A lysine next to the N-terminus of the target, arsenate reductase (glutaredoxin) from Fluviicola, offers a binder its charge, its long side chain and its backbone. Nearby lie strand residues, a short loop and a helix face that mixes charged and hydrophobic groups.

Target: MKTIIYHNNRCSKSREGLCILEDLGADVEIRDYLLVPPTYEELDGLLKLLKAKPLDIIRQKEEIFIEKYAGKTRTRKQWIQAMMKYPILIERPIVVRGDQAIVGRPPILIKELLDKK

Starting nanobody: QVQLVESGGGLVQPGGSLRLSCAASGFTSGFSDLNAMGWFRQAPGQGLEAVAAINVEGDHTYYADSVKGRFTISRDNSKNTLYLQMNSLRAEDTAVYYCAAAVVFFSPDPGYYAYWGQGTLVTVSS

This is the structural model for those sequences.
Amino acid sequence: MKTIIYHNNRCSKSREGLCILEDLGADVEIRDYLLVPPTYEELDGLLKLLKAKPLDIIRQKEEIFIEKYAGKTRTRKQWIQAMMKYPILIERPIVVRGDQAIVGRPPILIKELLDKK
Amino acid sequence: QVQLVESGGGLVQPGGSLRLSCAASGFTSGFSDLNAMGWFRQAPGQGLEAVAAINVEGDHTYYADSVKGRFTISRDNSKNTLYLQMNSLRAEDTAVYYCAAAVVFFSPDPGYYAYWGQGTLVTVSS
């Protein structure tokens, strides 16, 4: 079974999360979401696994969020579309394994996800 | 908990046809929450092979080169059912066929699929 990590190499938490997966011998696939933005269906499914609303995984301190999105009411669909347009808004790391997902903050939660199997 | 149950396997002569069905149940939010469903097969002594896959909207499909033009995957979200129409069957198509589902990723790679059926045997022989 594959373990997918939404990874940003410039993020220390994301790097720490990847190291945890590699140290545990997981079959890891790196999702380079900044290079190839997620599709609508991908983000919709991810949010359902996380049991999260879009704003729960949007990095609201990002300059692009403040400039273009802050202070406005938007639908679930519109927030998902914002993350597709500006993938930097997506919180990282996110780890997916089968029908489970977590935001790896703190990164120790990644180990707990793998131990549940 | 999601459950997948295959049916429609059996013995058929070369050149014949079969239609496999996969009934899905146990959803929290519904069948349309499965962004990908697929058919995988395993022949005796062989590894698992992706046969066909379909996304939730039905507008993206994958077919193995060995089955293109002969097999058609479809899903009926109102009936919670995945289908595989198999025409012009060959001896090489003999295998156990598995229905599988993935929540997030559309891919022919079995590593993305969280839910699996128990399989149905298809035998193509004279």

Every structure and every change in binding described here is computed, and none is measured. Numbering is sequential along each chain and follows no antibody scheme.

At the start, the binder's CDR3 reaches from that lysine, Lys2, across target Ile4 and Tyr6 to Leu49 and Asp99. CDR1 meets Glu41 and Lys48 on the target's helix. Each mutant is built on and compared with the baseline, the best design so far.

## Mutant 1: Tyr112Asn

Tyr112Asn replaces a CDR3 ring that rests on target Lys2 and Ile4 and hydrogen-bonds to Glu29. Predicted binding is worse than that of the baseline. No reliable pose emerges, but asparagine is probably too short to cover the strand surface and reach the glutamate.

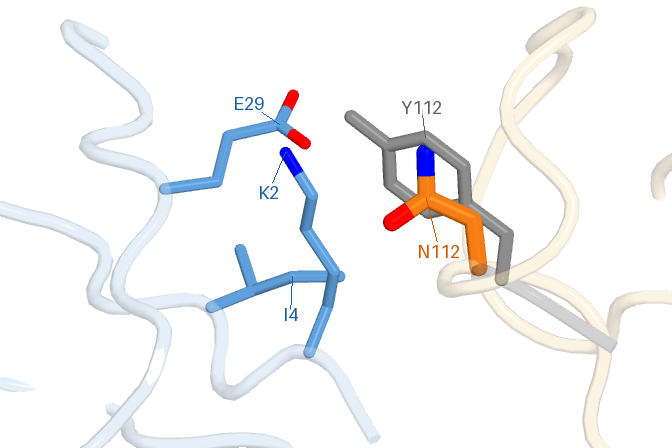
Tyr112Asn, with the old side chain in gray, the new one in orange and target Lys2, Ile4 and Glu29 in blue. Each close-up shows one of several predicted models, with close polar atoms joined by dashes; the discussion ignores those that don't recur across predictions.

## Mutant 2: Gly111Trp

Gly111Trp adds an indole where the CDR3 backbone hydrogen-bonds to the backbone of target Lys2. The mutant is predicted to be a far worse binder. Its placement is uncertain, though such a close backbone approach plausibly leaves little room for a side chain.

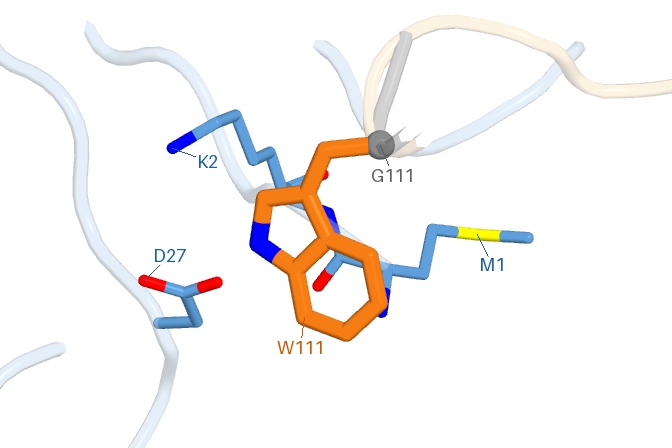
Gly111Trp laid onto the baseline pose, beside target Met1, Lys2 and Asp27.

## Mutant 3: Tyr115Met

Tyr115Met removes a CDR3 phenol that lies against target Asp99 and hydrogen-bonds to it. In the model, the binder underperforms the baseline. The complex is too uncertain to give new contacts, but a flexible thioether may substitute poorly for the flat, polar-tipped ring.

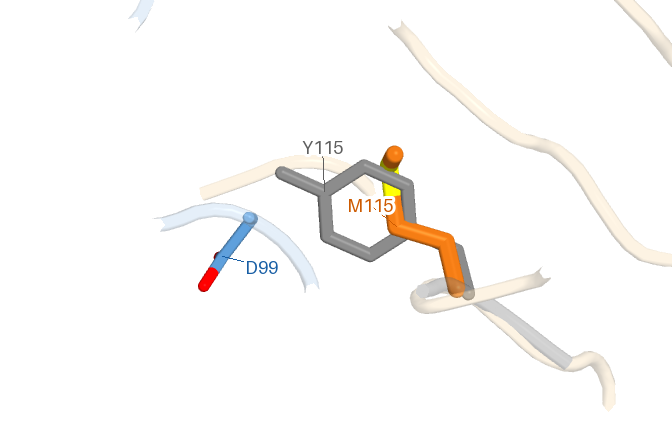
Tyr115Met beside target Asp99.

## Mutant 4: Ala36Ile

Ala36Ile enlarges a CDR1 residue that has no lasting contact with the target. The edit is predicted to strengthen binding greatly, and it is carried forward.

Ile36 only grazes target Glu41, but other contacts rearrange. Binder Asn35 leaves Glu41 to hydrogen-bond with target Lys48, binder Asn55 bonds to Glu41, and binder Val103 reaches target Gly45. Binder Glu57 no longer sits near the like charge of Glu41. The branched side chain probably acts indirectly, adjusting how the loops meet the helix.

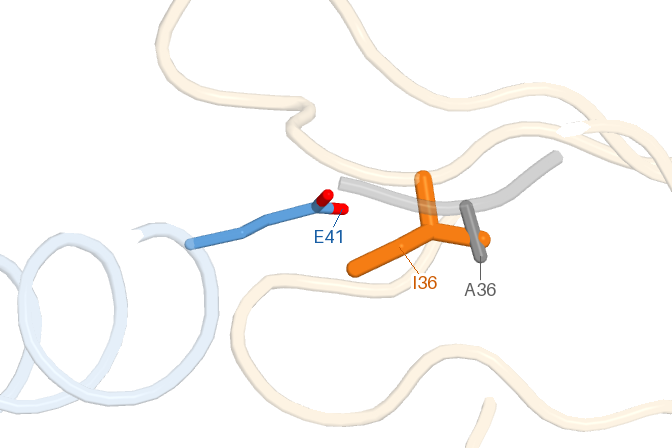
Ala36Ile beside target Glu41.

## Mutant 5: Gly111Asp

Gly111Asp puts a carboxylate on the CDR3 residue whose backbone pairs with target Lys2. This is a large predicted loss for binding. Asp111 touches Lys2 without the backbone bond and approaches target Asp27, while binder His60 gains a hydrogen bond to target Glu41. Charge repulsion may contribute, but the tryptophan result suggests a need for glycine itself.

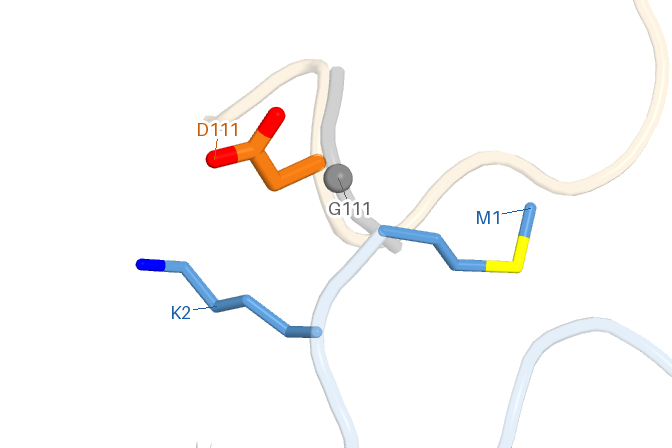
Gly111Asp beside target Met1 and Lys2.

## Mutant 6: Tyr113Trp

Tyr113Trp enlarges a CDR3 aromatic that makes no consistent target contact. The mutant's computed binding falls far below the baseline's. No dependable pose results, and contacts do not explain the loss. The tyrosine may support the loop's shape.

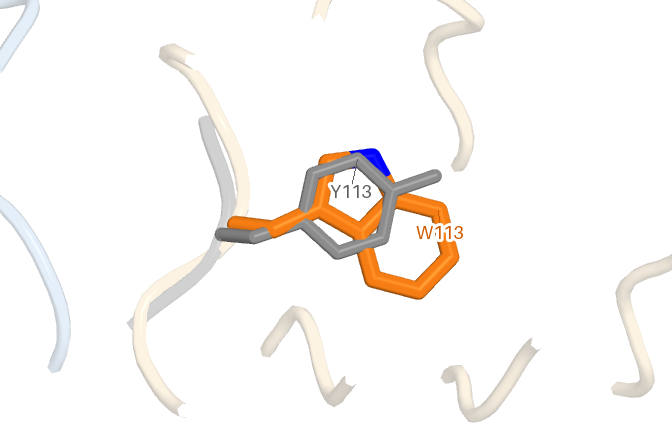
Tyr113Trp, with no target residue near enough to draw.

## Mutant 7: Val103Met

Val103Met lengthens a CDR3 side chain lying against target Gly45 and Leu49. Predicted binding is better than the baseline's, and the edit is kept.

Met103 holds Leu49 and extends to target Asp99. Binder Val104 trades target Gly45 for Leu46, and binder His60 hydrogen-bonds to target Glu41. Methionine's reach and flexibility likely help fill the space between helix and loop.

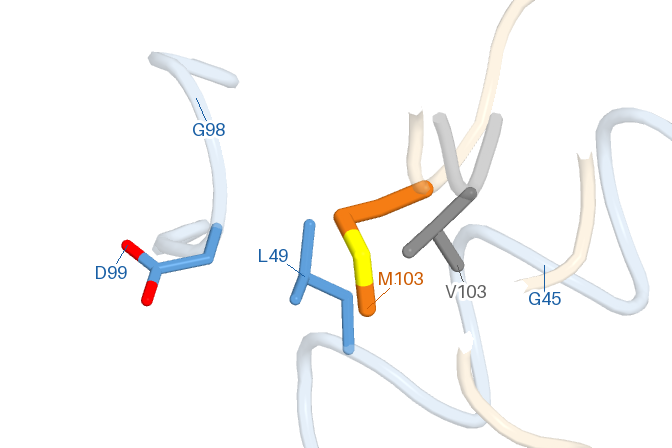
Val103Met among target Gly45, Leu49, Gly98 and Asp99.

## Mutant 8: Gly30Tyr

Gly30Tyr adds a ring at a CDR1 position with no stable target contact. The prediction is a better binder, which becomes the baseline.

Tyr30 settles against target Lys51, binder Phe31 and Met103 meet target Lys48, and binder Asn35 adds a hydrogen bond to target Asp44. The previous mutant's new contacts with Glu41, Leu46 and Asp99 disappear. Aromatic rings suit the hydrocarbon stems of lysines, which may account for the net gain.

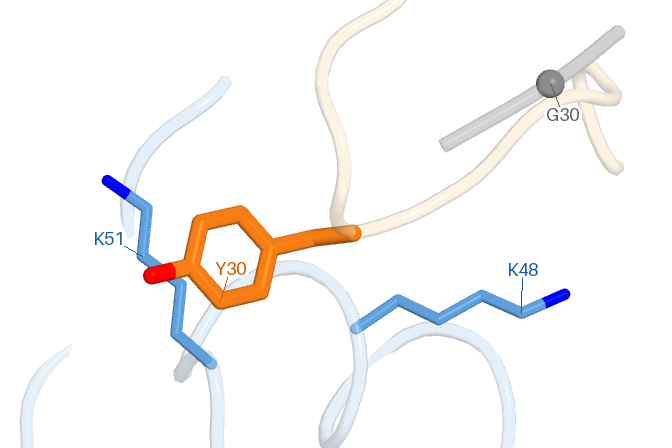
Gly30Tyr near target Lys48 and Lys51, with the old binder laid onto the new pose.

## Mutant 9: Ala114Leu

Ala114Leu enlarges a CDR3 methyl group that sits against target Gly98 and Asp99. The modelled binder underperforms the baseline by a wide margin. Leu114 touches the same residues, but binder Gly111 loses its backbone bond to target Lys2. The extra bulk probably levers the loop out of position.

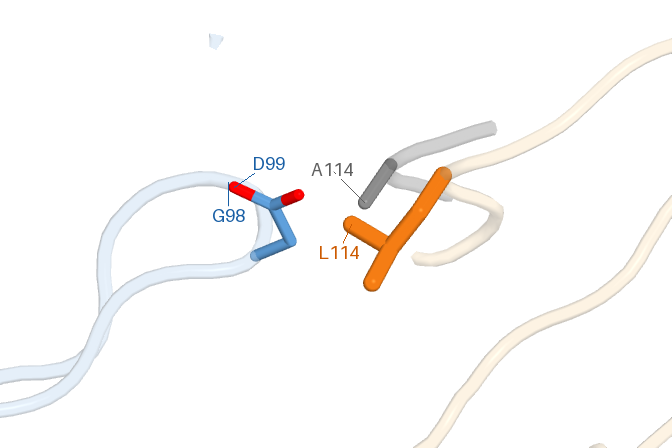
Ala114Leu beside target Gly98 and Asp99.

## Mutant 10: Phe105Arg

Phe105Arg puts a charge in place of the CDR3 ring covering target Ile4, Tyr6 and Glu42. The edit is predicted to weaken binding sharply.

Arg105 forms a salt bridge with target Glu29 but lies near the like charge of Arg31. The pose shifts, and binder Tyr30, Phe31 and Asn35 lose their respective contacts with target Lys51, Lys48 and Asp44. An ion pair apparently cannot replace aromatic packing on this largely hydrophobic patch.

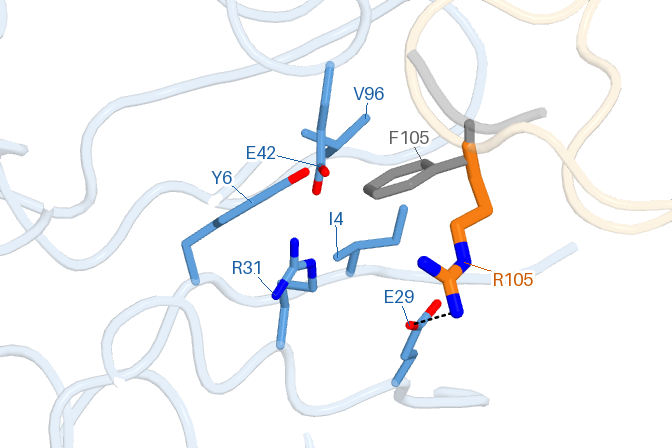
Phe105Arg among target Ile4, Tyr6, Glu29, Arg31, Glu42 and Val96.

## Mutant 11: Val104Arg

Val104Arg replaces a compact CDR3 residue nestled against target Glu42, Gly45 and Leu49. It is a large computed loss for binding. The binder cannot be placed with confidence. Valine likely fits the shallow hollow that Gly45 leaves on the helix, where a long, charged chain would not.

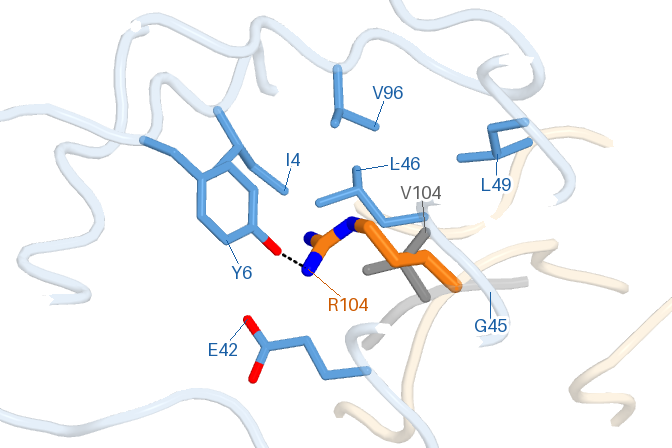
Val104Arg with nearby target residues, including Glu42, Gly45, Leu46 and Leu49.

## Mutant 12: Tyr30Gln

Tyr30Gln exchanges the CDR1 ring on target Lys51 for an amide. The mutant's predicted binding falls short of the baseline's.

Gln30 finds no steady partner. Binder Phe31 and Met103 leave target Lys48, and binder Asn35 releases Asp44, although binder Met103 and Tyr115 regain interactions with target Asp99. Since neither glycine nor glutamine sustains the CDR1 arrangement, the ring probably anchors it.

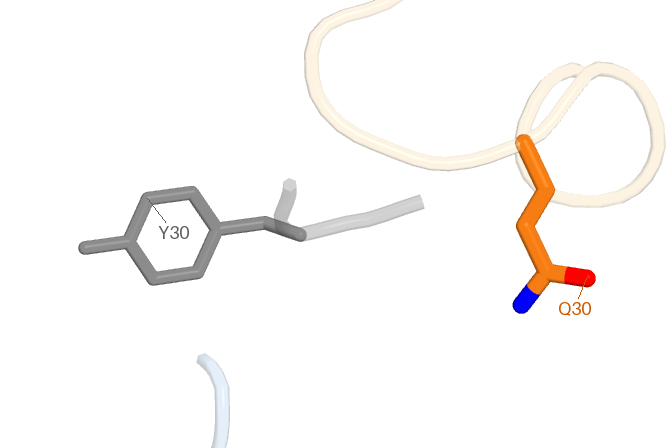
Tyr30Gln, with the old binder laid onto the new pose and no target residue near enough to draw.

## Mutant 13: Asn35Tyr

Asn35Tyr enlarges the CDR1 residue that hydrogen-bonds to target Asp44 and Lys48. The mutant is expected to bind far worse.

Tyr35 keeps both bonds and presses against Asp44, Gly45 and Lys48. Binder Asp33 gains a salt bridge to Lys48, and binder Met103 and Tyr115 gain interactions with target Asp99. However, binder Phe31 and Met103 lose Lys48, and Val104 loses Gly45. The ring seems to win its contacts by displacing better-fitting neighbours.

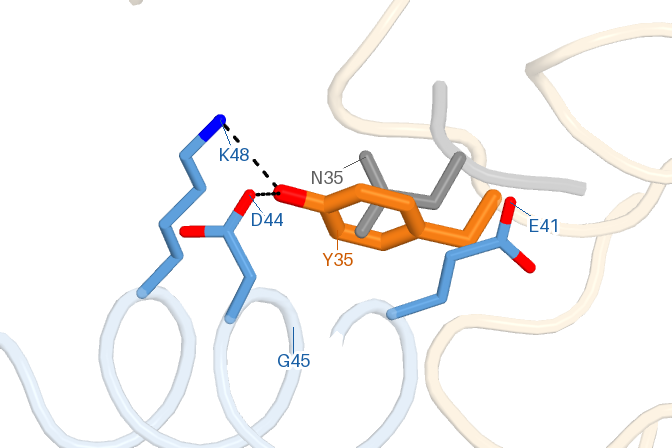
Asn35Tyr beside target Glu41, Asp44, Gly45 and Lys48.

## Mutant 14: Ala114Gln

Ala114Gln places a longer, polar side chain where alanine meets target Gly98 and Asp99. In the model, the binder greatly underperforms the baseline. Both contacts persist, but the backbone bond between binder Gly111 and target Lys2 breaks, as it does with leucine. Size therefore seems to matter more than polarity here.

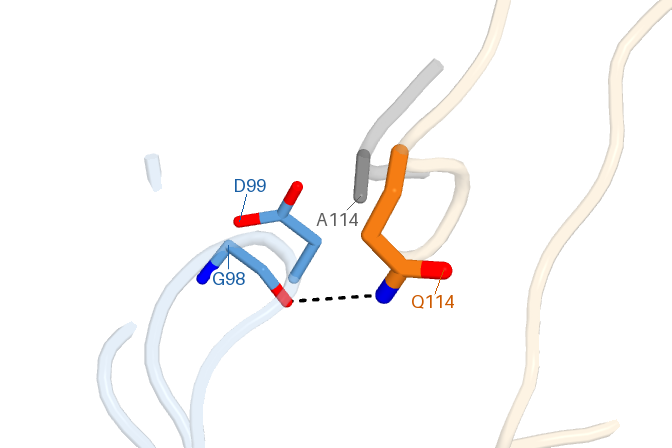
Ala114Gln beside target Gly98 and Asp99.

## Mutant 15: Tyr115Asn

Tyr115Asn shortens a CDR3 residue that, in this baseline, rests on target Asp99 without a hydrogen bond. The edit is predicted to weaken binding. Asn115 makes no lasting contact. Together with the methionine result, this suggests that the ring's broad surface is what counts.

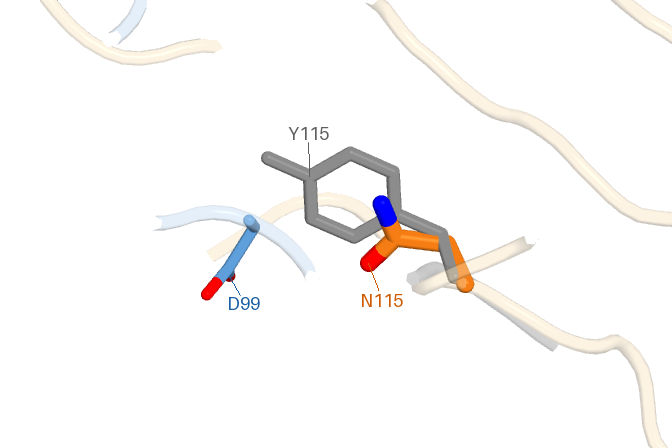
Tyr115Asn beside target Asp99.

## Mutant 16: Tyr112Trp

Tyr112Trp widens the CDR3 ring that covers target Lys2, Ile4 and Glu29 and hydrogen-bonds to that glutamate. The result is a large predicted loss for binding. Trp112 keeps the packing partners but loses the hydrogen bond, while binder Val104 picks up target Leu46. With asparagine also worse, the site probably favors tyrosine's particular combination of ring size and hydroxyl.

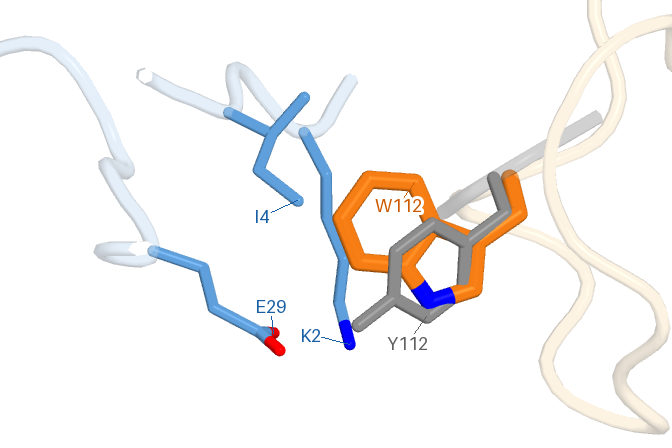
Tyr112Trp beside target Lys2, Ile4 and Glu29.

## The resulting design

The best design overall is mutant 8, which carries Gly30Tyr/Ala36Ile/Val103Met. It is predicted to bind far better than the start, and its interface is modelled with confidence.

Final nanobody: QVQLVESGGGLVQPGGSLRLSCAASGFTSYFSDLNIMGWFRQAPGQGLEAVAAINVEGDHTYYADSVKGRFTISRDNSKNTLYLQMNSLRAEDTAVYYCAAAMVFFSPDPGYYAYWGQGTLVTVSS

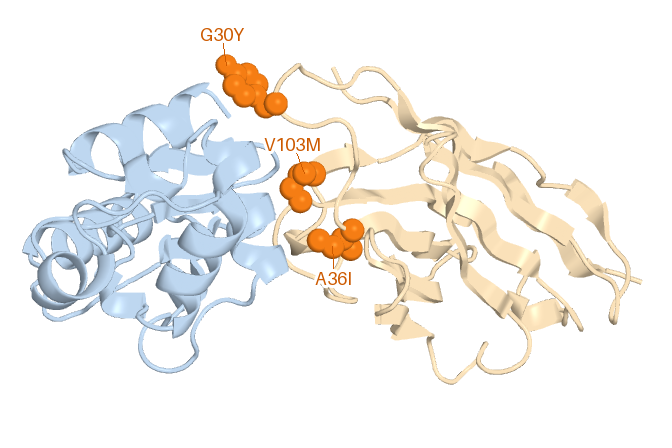
The final complex, with the target in pale blue, the binder in pale orange and the Gly30Tyr/Ala36Ile/Val103Met side chains as orange spheres.

## What this target wants

Around the target's N-terminus and strands, the predictions favor a closely fitted CDR3. Binder Phe105 covers target Ile4 and Tyr6, and binder Tyr112 adds a ring whose hydroxyl reaches Glu29. Target Lys2 takes a backbone bond from binder Gly111 and a salt bridge from Asp109, which no edit tests. Against the target's Asp99 loop, a small Ala114 and an aromatic Tyr115 fare best.

Along the helix, they favor a compact hydrophobe at binder position 104 and a longer one at 103, both reaching target Leu49. They also favor a small hydrogen-bonding residue at 35, spanning target Asp44 and Lys48, and a ring at 30, against target Lys51. Binder Ile36 and Tyr113 are preferred despite little or no direct contact.

The predictions argue against a side chain at binder position 111, added bulk at 35, 112, 113 or 114, arginine at 104 or 105, and removal of the rings at 30, 112 or 115. On this surface, a new contact appears to help only when the backbone pairing and the main hydrophobic packing survive it.